User: The target is a YdhG-like domain-containing protein: MPGERQTTIKKRNPKSLRGKEGKGGDSPSELIDARIKELSDWRGETLARVRILIKQADPEVVEEVKWRKPSNPAGVPVWSHAGMICTGETYKNVVKMTFAKGASLKDPSSLFNSSLEGNTRCAIDFHEGDNIDEKALKALIRAAVALNTKE
The starting binder is a nanobody: QVQLQESGGGLVQAGGSLRLSCAASGTTSNIINTGWYRQAPGKEREFVATIMINGRINYADSVKGRFTISRDNAKNTVYLQMNSLKPEDTAVYYCAVTQRDPDDPDDSRRYWGQGTQVTVSS

Backbone model:
């Protein structure tokens, strides 16, 4: 993610008054929860559904939040298994899943529709009203996990 | 702003064919894909086919082998050839383009045509 442009909807850190004191922030999963709640539109619903599908495809997936900074204190949701699998970013009109090694994955359902010019990453952009091909997405996630575990 | 004009819908018997057209005009720069979507009464709009600017094509499973998307760059027009039509293909068909935001290359907007009715009788 460093060196890539990102535009995320951010407004607030998770409240320090949520019963957690003295630490620099909530757990990664709690930060992702808060991000989804803050997005009170189709982008939050999409990110929530994508998150569920990731966990269904890989029950051992680790949730992380990376690239937290004052201008984006919520950071970027990241899902990892033996390395980064994908990120979940939100923009004004897009929810973007970027697969860290997407260019090396077979994509028989042609889910990748963005960031196609690079040698490593590929992305799925979701727009309002899109249905998620859940079977195909879970298969892609499993392939990404398999790729990471063979390296 | 891009404008889309759809045509080619109509009534056809099961097993028949139709060809839809989507002509783009206005601001046509930064288009990254053009697609067909459909919405039957009481259902959510669903994906049918896309053609990416790089030529990559994708179809929904329900239409693979029966529908063909193509593009004529000289006319700024995308077509959907629909063969072996079934009653379940009955829907309003929408053309949509996705244009990259010139100020934020990670963002994009989808713009929609008015829709054209396709009715397949049994």
């Amino acid at each position: 993610m460093p060196g890539e442009r990102q535009t995320t909807i951010k407004k607030r850190n998770p409240k320090s008054l949520r019963g957690k004191e003295g630490k620099g922030g909530d757990s990664p999963s709690e930060l992702i929860d808060a991000r989804i709640k803050e997005l009170s539109d189709w982008r939050g619903e999409t990110l929530a559904r994508v998150r569920i599908l990731i966990k269904q495809a890989d029950p051992e997936v680790v949730e992380e939040v990376k690239w937290r900074k004052p201008s984006n204190p919520a950071g970027v949701p990241v899902w990892s298994h033996a390395g980064m699998i994908c990120t979940g970013e939100t923009y004004k009109n897009v929810v973007k899943m970027t697969f860290a090694k997407g260019a090396s994955l077979k994509d028989p359902s042609s889910l990748f529709n963005s960031s196609l010019e690079g040698n490593t990453r590929c992305a799925i952009d979701f727009h309002e009203g899109d249905n998620i091909d859940e079977k195909a997405l879970k298969a892609l996630i499993r392939a990404a996990v398999a790729l990471n575990t063979k390296e | 702003q891009v404008q889309l004009q759809e045509s080619g819908g109509g009534l056809v018997q099961a097993g028949g064919s139709l060809r839809l057209s989507c002509a783009a005009s206005g601001t046509t720069s930064n288009i990254i894909n053009t697609g067909w979507y459909r919405q039957a009464p009481g259902k959510e709009r669903e994906f049918v086919a896309t053609i990416m600017i790089n030529g990559r094509i994708n179809y929904a499973d329900s239409v693979k082998g029966r529908f063909t998307i193509s593009r004529d760059n000289a006319k700024n027009t995308v077509y959907l050839q629909m063969n072996s039509l079934k009653p379940e293909d009955t829907a309003v068909y929408y053309c949509a383009v996705t244009q990259r935001d010139p100020d934020d290359p990670d963002d994009s907007r989808r713009y929609w045509g008015q829709g054209t009715q396709v009715t397949v009788s049994s």
Where do they meet?

Expert: The site includes target strand residues Tyr91, Lys96, Asp125 and Asp130, and loop residues Lys92, Asn93, Ser110, Asn113 and His127. The nanobody engages mainly through CDR2 and CDR3, with numbering sequential along each chain rather than by an antibody scheme. Every structure and outcome here is a computed prediction, with no assay behind it.

User: Does the p.Met52Ile + p.Arg56Ile + p.Asp106Ile variant hold on as well as the starting baseline?

Expert: No, predicted binding is far weaker. In CDR2, Met52 rests against target Asn113 and Arg56 pairs with target Asp107; CDR3's Asp106 meets target Tyr91 and Lys96. The variant has no reliable placement. Losing the salt bridge may contribute, but no edit is isolated.

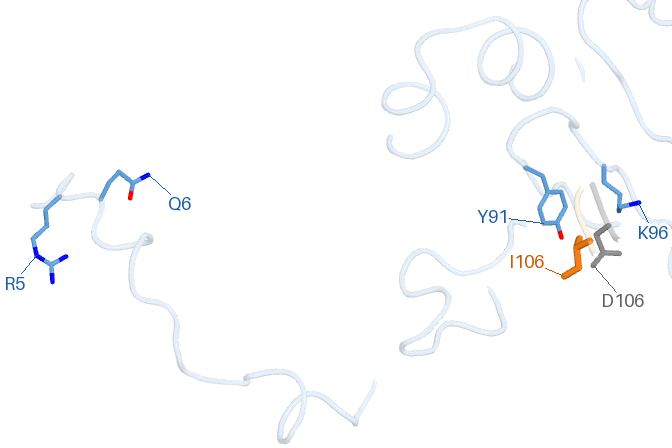
Binder p.Asp106Ile near target Tyr91 and Lys96, with the old side chain gray, the new one orange and the target blue. Throughout, dashed lines are the polar contacts of just the one model drawn; a bond that most other predictions lack is treated as absent in the text.

User: Does p.Asn58Ser + p.Thr98Tyr + p.Arg110Phe help or hurt?

Expert: It hurts badly in the prediction. CDR2's Asn58 contacts target Ser109 and Ser110, while in CDR3, Thr98 grazes target His127 and Arg110 binds His127 and Asp130. No convincing complex emerges. Phenylalanine cannot replace the charge pairing with Asp130, one possible cause.

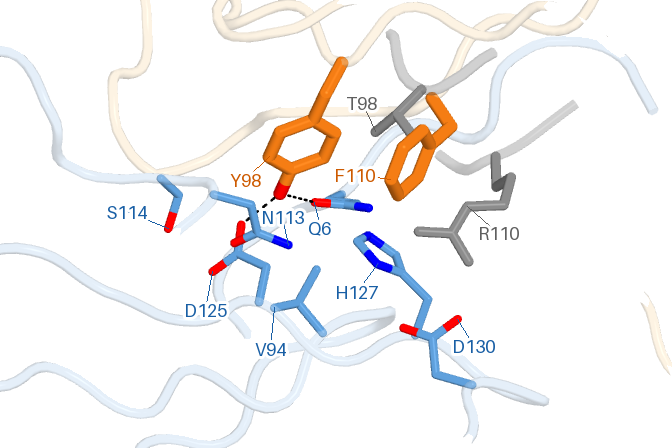
Binder p.Arg110Phe and p.Thr98Tyr near target Asn113, His127 and Asp130.

User: Would p.Asp106Arg + p.Ser108Thr + p.Arg109Lys help or hurt the interaction?

Expert: Help, by the prediction, so this CDR3 trio enters the baseline. Arg106 keeps the backbone hydrogen bond to target Lys96 and adds one to Tyr91. Thr108 extends serine's bonding with target His127 to include Asp125 and a backbone link. Lys109 lies against target Asn93, as arginine does. Elsewhere, binder Asn33 and Glu44 gain hydrogen bonds while Arg56 loses its salt bridge. The richer polar network plausibly explains the gain.

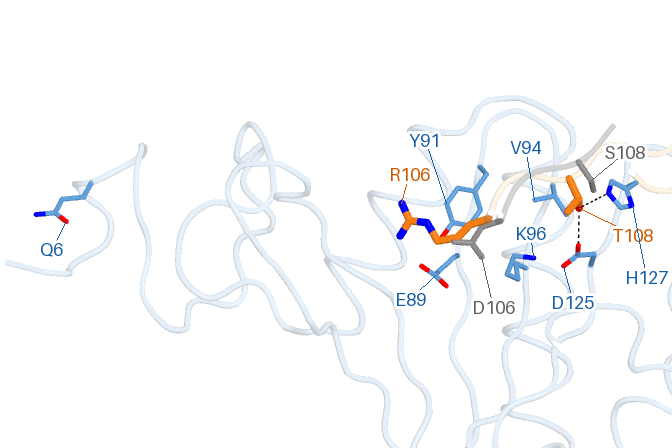
Binder p.Asp106Arg and p.Ser108Thr near target Tyr91, Lys96, Asp125 and His127.

User: Evaluate p.Arg110Lys: better binder, worse, or equivalent?

Expert: A better predicted binder, and it is carried forward. Lysine keeps the salt bridge to target Asp130 and the packing against His127, but drops arginine's hydrogen bond to His127. Binder Arg56 regains its salt bridge and Glu44 loses its hydrogen bond. Positive charge seems sufficient here, though these trades don't clearly explain the improvement.

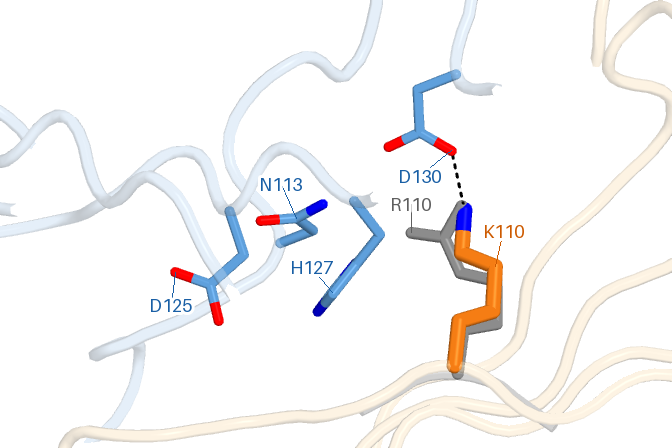
Binder p.Arg110Lys near target His127 and Asp130.

User: Does p.Ile32Val + p.Arg106Ala + p.Thr108Pro hold on as well as the baseline?

Expert: No, it is predicted to hold far less well. CDR1's Ile32 only brushes the target, but Arg106 leans on target Tyr91 and Thr108 bonds to Asp125 and His127. The variant finds no dependable position. Proline lacks both a hydroxyl and a backbone NH, and alanine offers little packing, so either could be responsible.

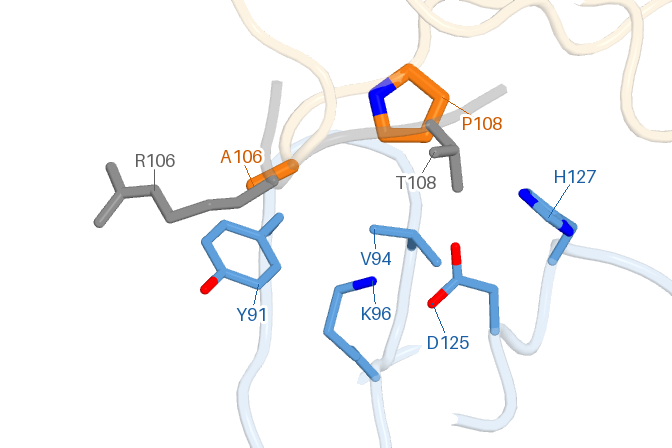
Binder p.Thr108Pro and p.Arg106Ala near target Tyr91, Asp125 and His127.

User: Does p.Asn33Arg help or hurt?

Expert: It hurts modelled binding greatly. Asn33, in CDR1, hydrogen-bonds to the backbone of target Asn113; arginine merely rests against that residue. The nanobody shifts, losing CDR2 contacts with target Asp107, Ser110 and Asn113. A long, charged side chain may be hard to accommodate here.

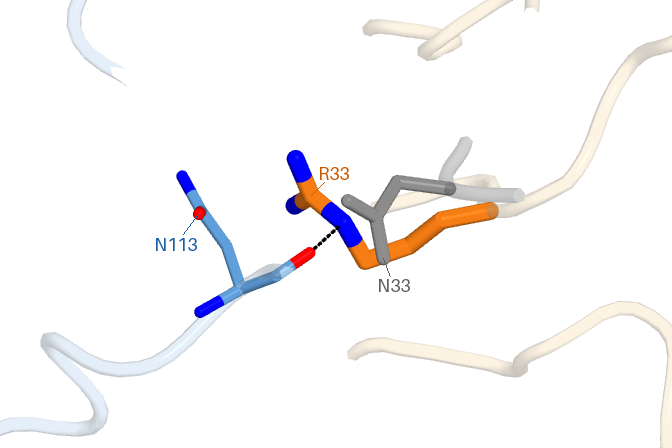
Binder p.Asn33Arg beside target Asn113.

User: Would p.Asp107Leu help or hurt?

Expert: Hurt, and the predicted loss is large. The binder's Asp107, in CDR3, nestles against target Tyr91, Lys92 and Asn93, hydrogen-bonding to Asn93's backbone and side chain. Leucine is similar in size but nonpolar, and gives no credible docking, suggesting those bonds anchor the loop.

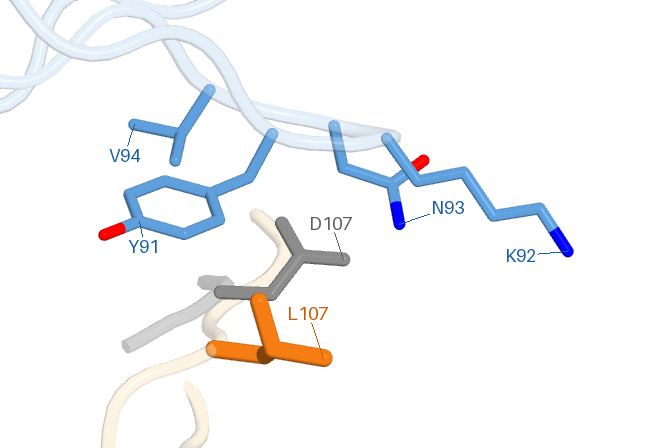
Binder p.Asp107Leu, laid onto the baseline pose, near target Tyr91, Lys92 and Asn93.

User: How does p.Arg56Asn + p.Asp107Ile + p.Thr108Ser rate?

Expert: As a far worse predicted binder. Arg56's salt bridge, binder Asp107's hold on target Asn93 and Thr108's bonds to target Asp125 and His127 give way to an uncertain placement. Another hydrophobic residue at 107 is a likely culprit, though the other edits may contribute.

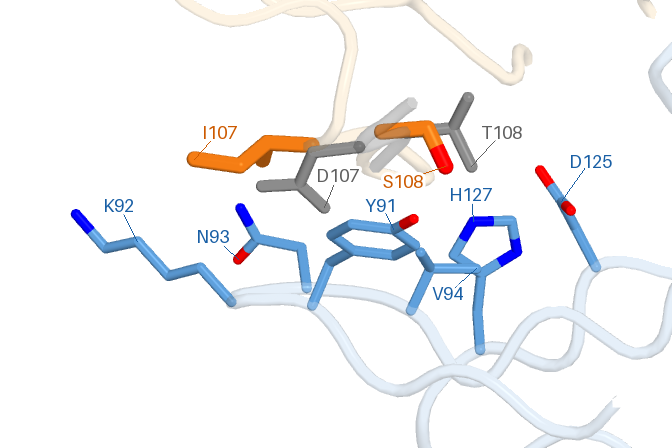
Binder p.Asp107Ile and p.Thr108Ser, laid onto the baseline pose, near target Asn93, Asp125 and His127.

User: Does p.Thr98Ile hold on as well as before?

Expert: Yes, and even better in the prediction, making it the new baseline. Threonine hardly reaches target His127, whereas isoleucine packs against both His127 and Asn113. Its larger, nonpolar side chain probably fills the space between them.

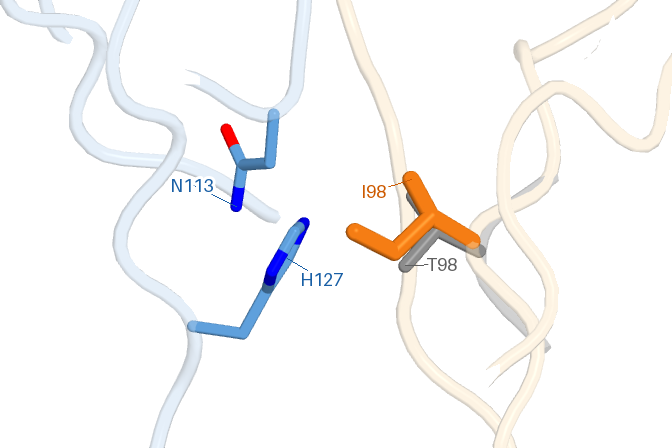
Binder p.Thr98Ile with target Asn113 and His127.

User: Does p.Ile98Leu + p.Asp104Gly + p.Arg106Lys help or hurt?

Expert: It hurts predicted binding sharply. Leu98 and Lys106 keep their predecessors' contacts, and Gly104 gives up only a faint touch on target Tyr91. Elsewhere some contacts form, but binder Arg100 loses its salt bridge to target Glu117, and Asn58 its hydrogen bond to Ser110. Glycine may loosen CDR3; the contacts alone don't explain so large a drop.

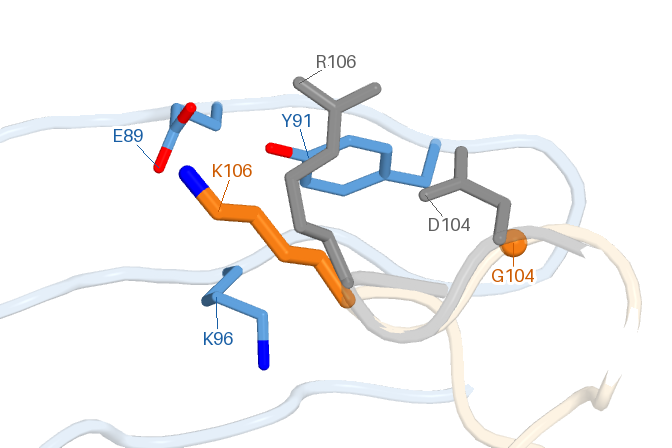
Binder p.Arg106Lys and p.Asp104Gly near target Tyr91 and Lys96.

User: Would p.Thr108Ser alone help or hurt?

Expert: Hurt, according to the prediction. Serine makes the same hydrogen bonds to target Asp125 and His127, so those don't account for it. Threonine's extra methyl may steady the local conformation.

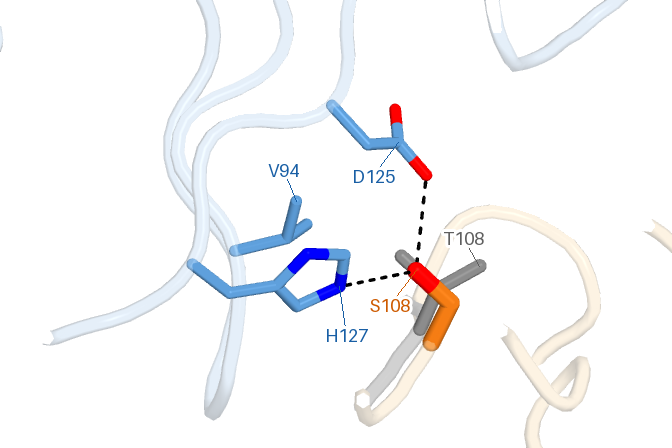
Binder p.Thr108Ser near target Val94, Asp125 and His127.

User: Evaluate p.Asn33Trp: better, worse, or equivalent?

Expert: About equivalent in predicted binding, so the baseline keeps Asn33, which now only skims target Asn113. Tryptophan packs against that residue, and binder Phe47 and Thr50 gain contacts around target Ser110, without net benefit. Bulk alone therefore seems unlikely to explain arginine's result here.

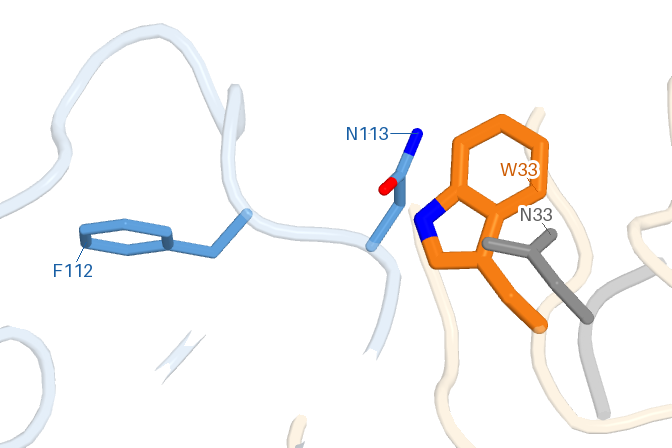
Binder p.Asn33Trp near target Phe112 and Asn113.

User: Does p.Met52Thr + p.Arg106Ile + p.Lys110Gln keep its hold?

Expert: No, the computed hold is much weaker, with no trustworthy arrangement. In the baseline, Met52 lies against target Asn113 and Leu116, Arg106 against Tyr91, and Lys110 pairs with Asp130. Shorter side chains and a lost salt bridge could all matter.

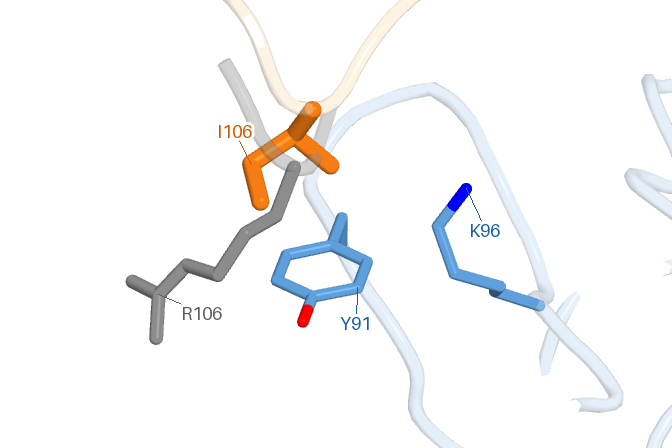
Binder p.Arg106Ile near target Tyr91 and Lys96.

User: Does p.Ile32Tyr + p.Asn58Tyr + p.Asp107Glu help or hurt?

Expert: It hurts heavily in the prediction. Tyr32 turns a glancing contact into packing and hydrogen bonds along target Asn113 to Glu117. However, Tyr58 loses the hydrogen bond to target Ser110, and Glu107 bonds to the backbone of target Lys92 and Asn93 while losing Asn93's side chain. The added contacts apparently cannot compensate, though no edit is isolated.

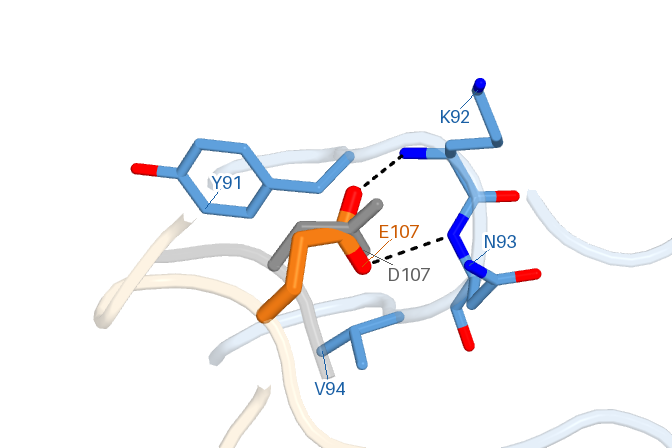
Binder p.Asp107Glu near target Tyr91, Lys92 and Asn93.

User: Would p.Asp107Ala help or hurt?

Expert: Hurt, with a large predicted loss. Alanine gives up aspartate's contacts with target Tyr91, Lys92 and Asn93, touching Val94 instead. The nanobody shifts, and although its Asn54 gains a hydrogen bond, Asn58 leaves target Ser110 and Ile98 leaves His127. Since small and large nonpolar replacements both fare poorly, aspartate's polar bonds probably matter most.

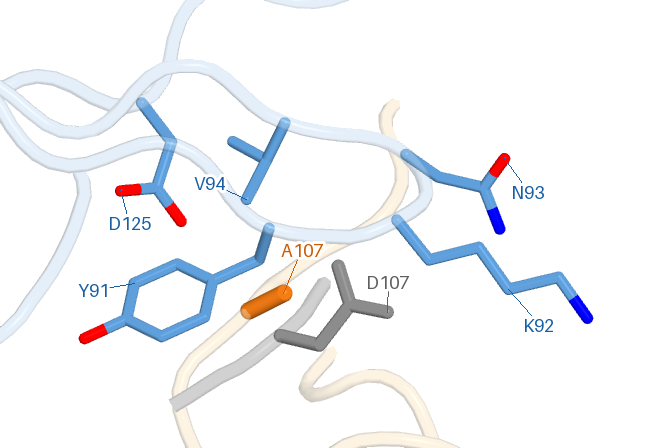
Binder p.Asp107Ala near target Tyr91, Asn93 and Val94.

User: Which design is best overall?

Expert: The one carrying p.Thr98Ile + p.Asp106Arg + p.Ser108Thr + p.Arg109Lys + p.Arg110Lys, predicted to bind far better than the start, with a confidently modelled interface: QVQLQESGGGLVQAGGSLRLSCAASGTTSNIINTGWYRQAPGKEREFVATIMINGRINYADSVKGRFTISRDNAKNTVYLQMNSLKPEDTAVYYCAVIQRDPDDPRDTKKYWGQGTQVTVSS

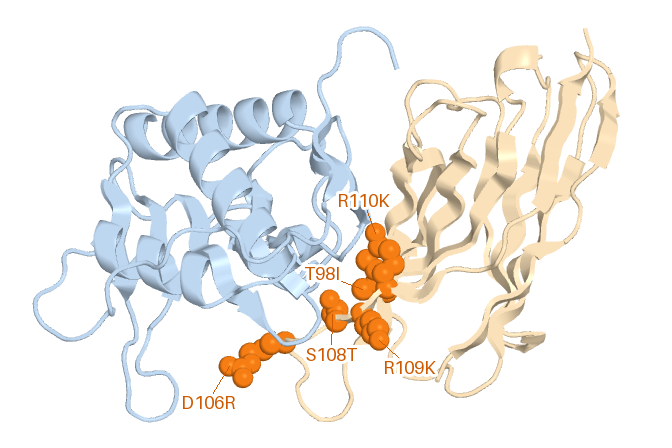
The final complex, with the target pale blue, the binder pale orange and the changed side chains as orange spheres.

User: What does this target want from a binder?

Expert: The predictions favor a largely polar CDR3: aspartate at 107 for target Asn93, threonine at 108 for Asp125 and His127, and lysine at 110 for Asp130, with nonpolar isoleucine at 98 against Asn113 and His127. Arg106 on target Tyr91 and Lys109 on Asn93 belong to the best design, though neither is tested alone.

Support comes from binder Arg100 pairing with target Glu117, Met52 packing against Asn113 and Leu116, Asn58 bonding to Ser110, and framework Glu44 and Arg45 meeting Asn131. The predictions disfavor nonpolar residues at binder position 107, serine at 108 and arginine at 33, and extra CDR1 contacts bring no evident reward.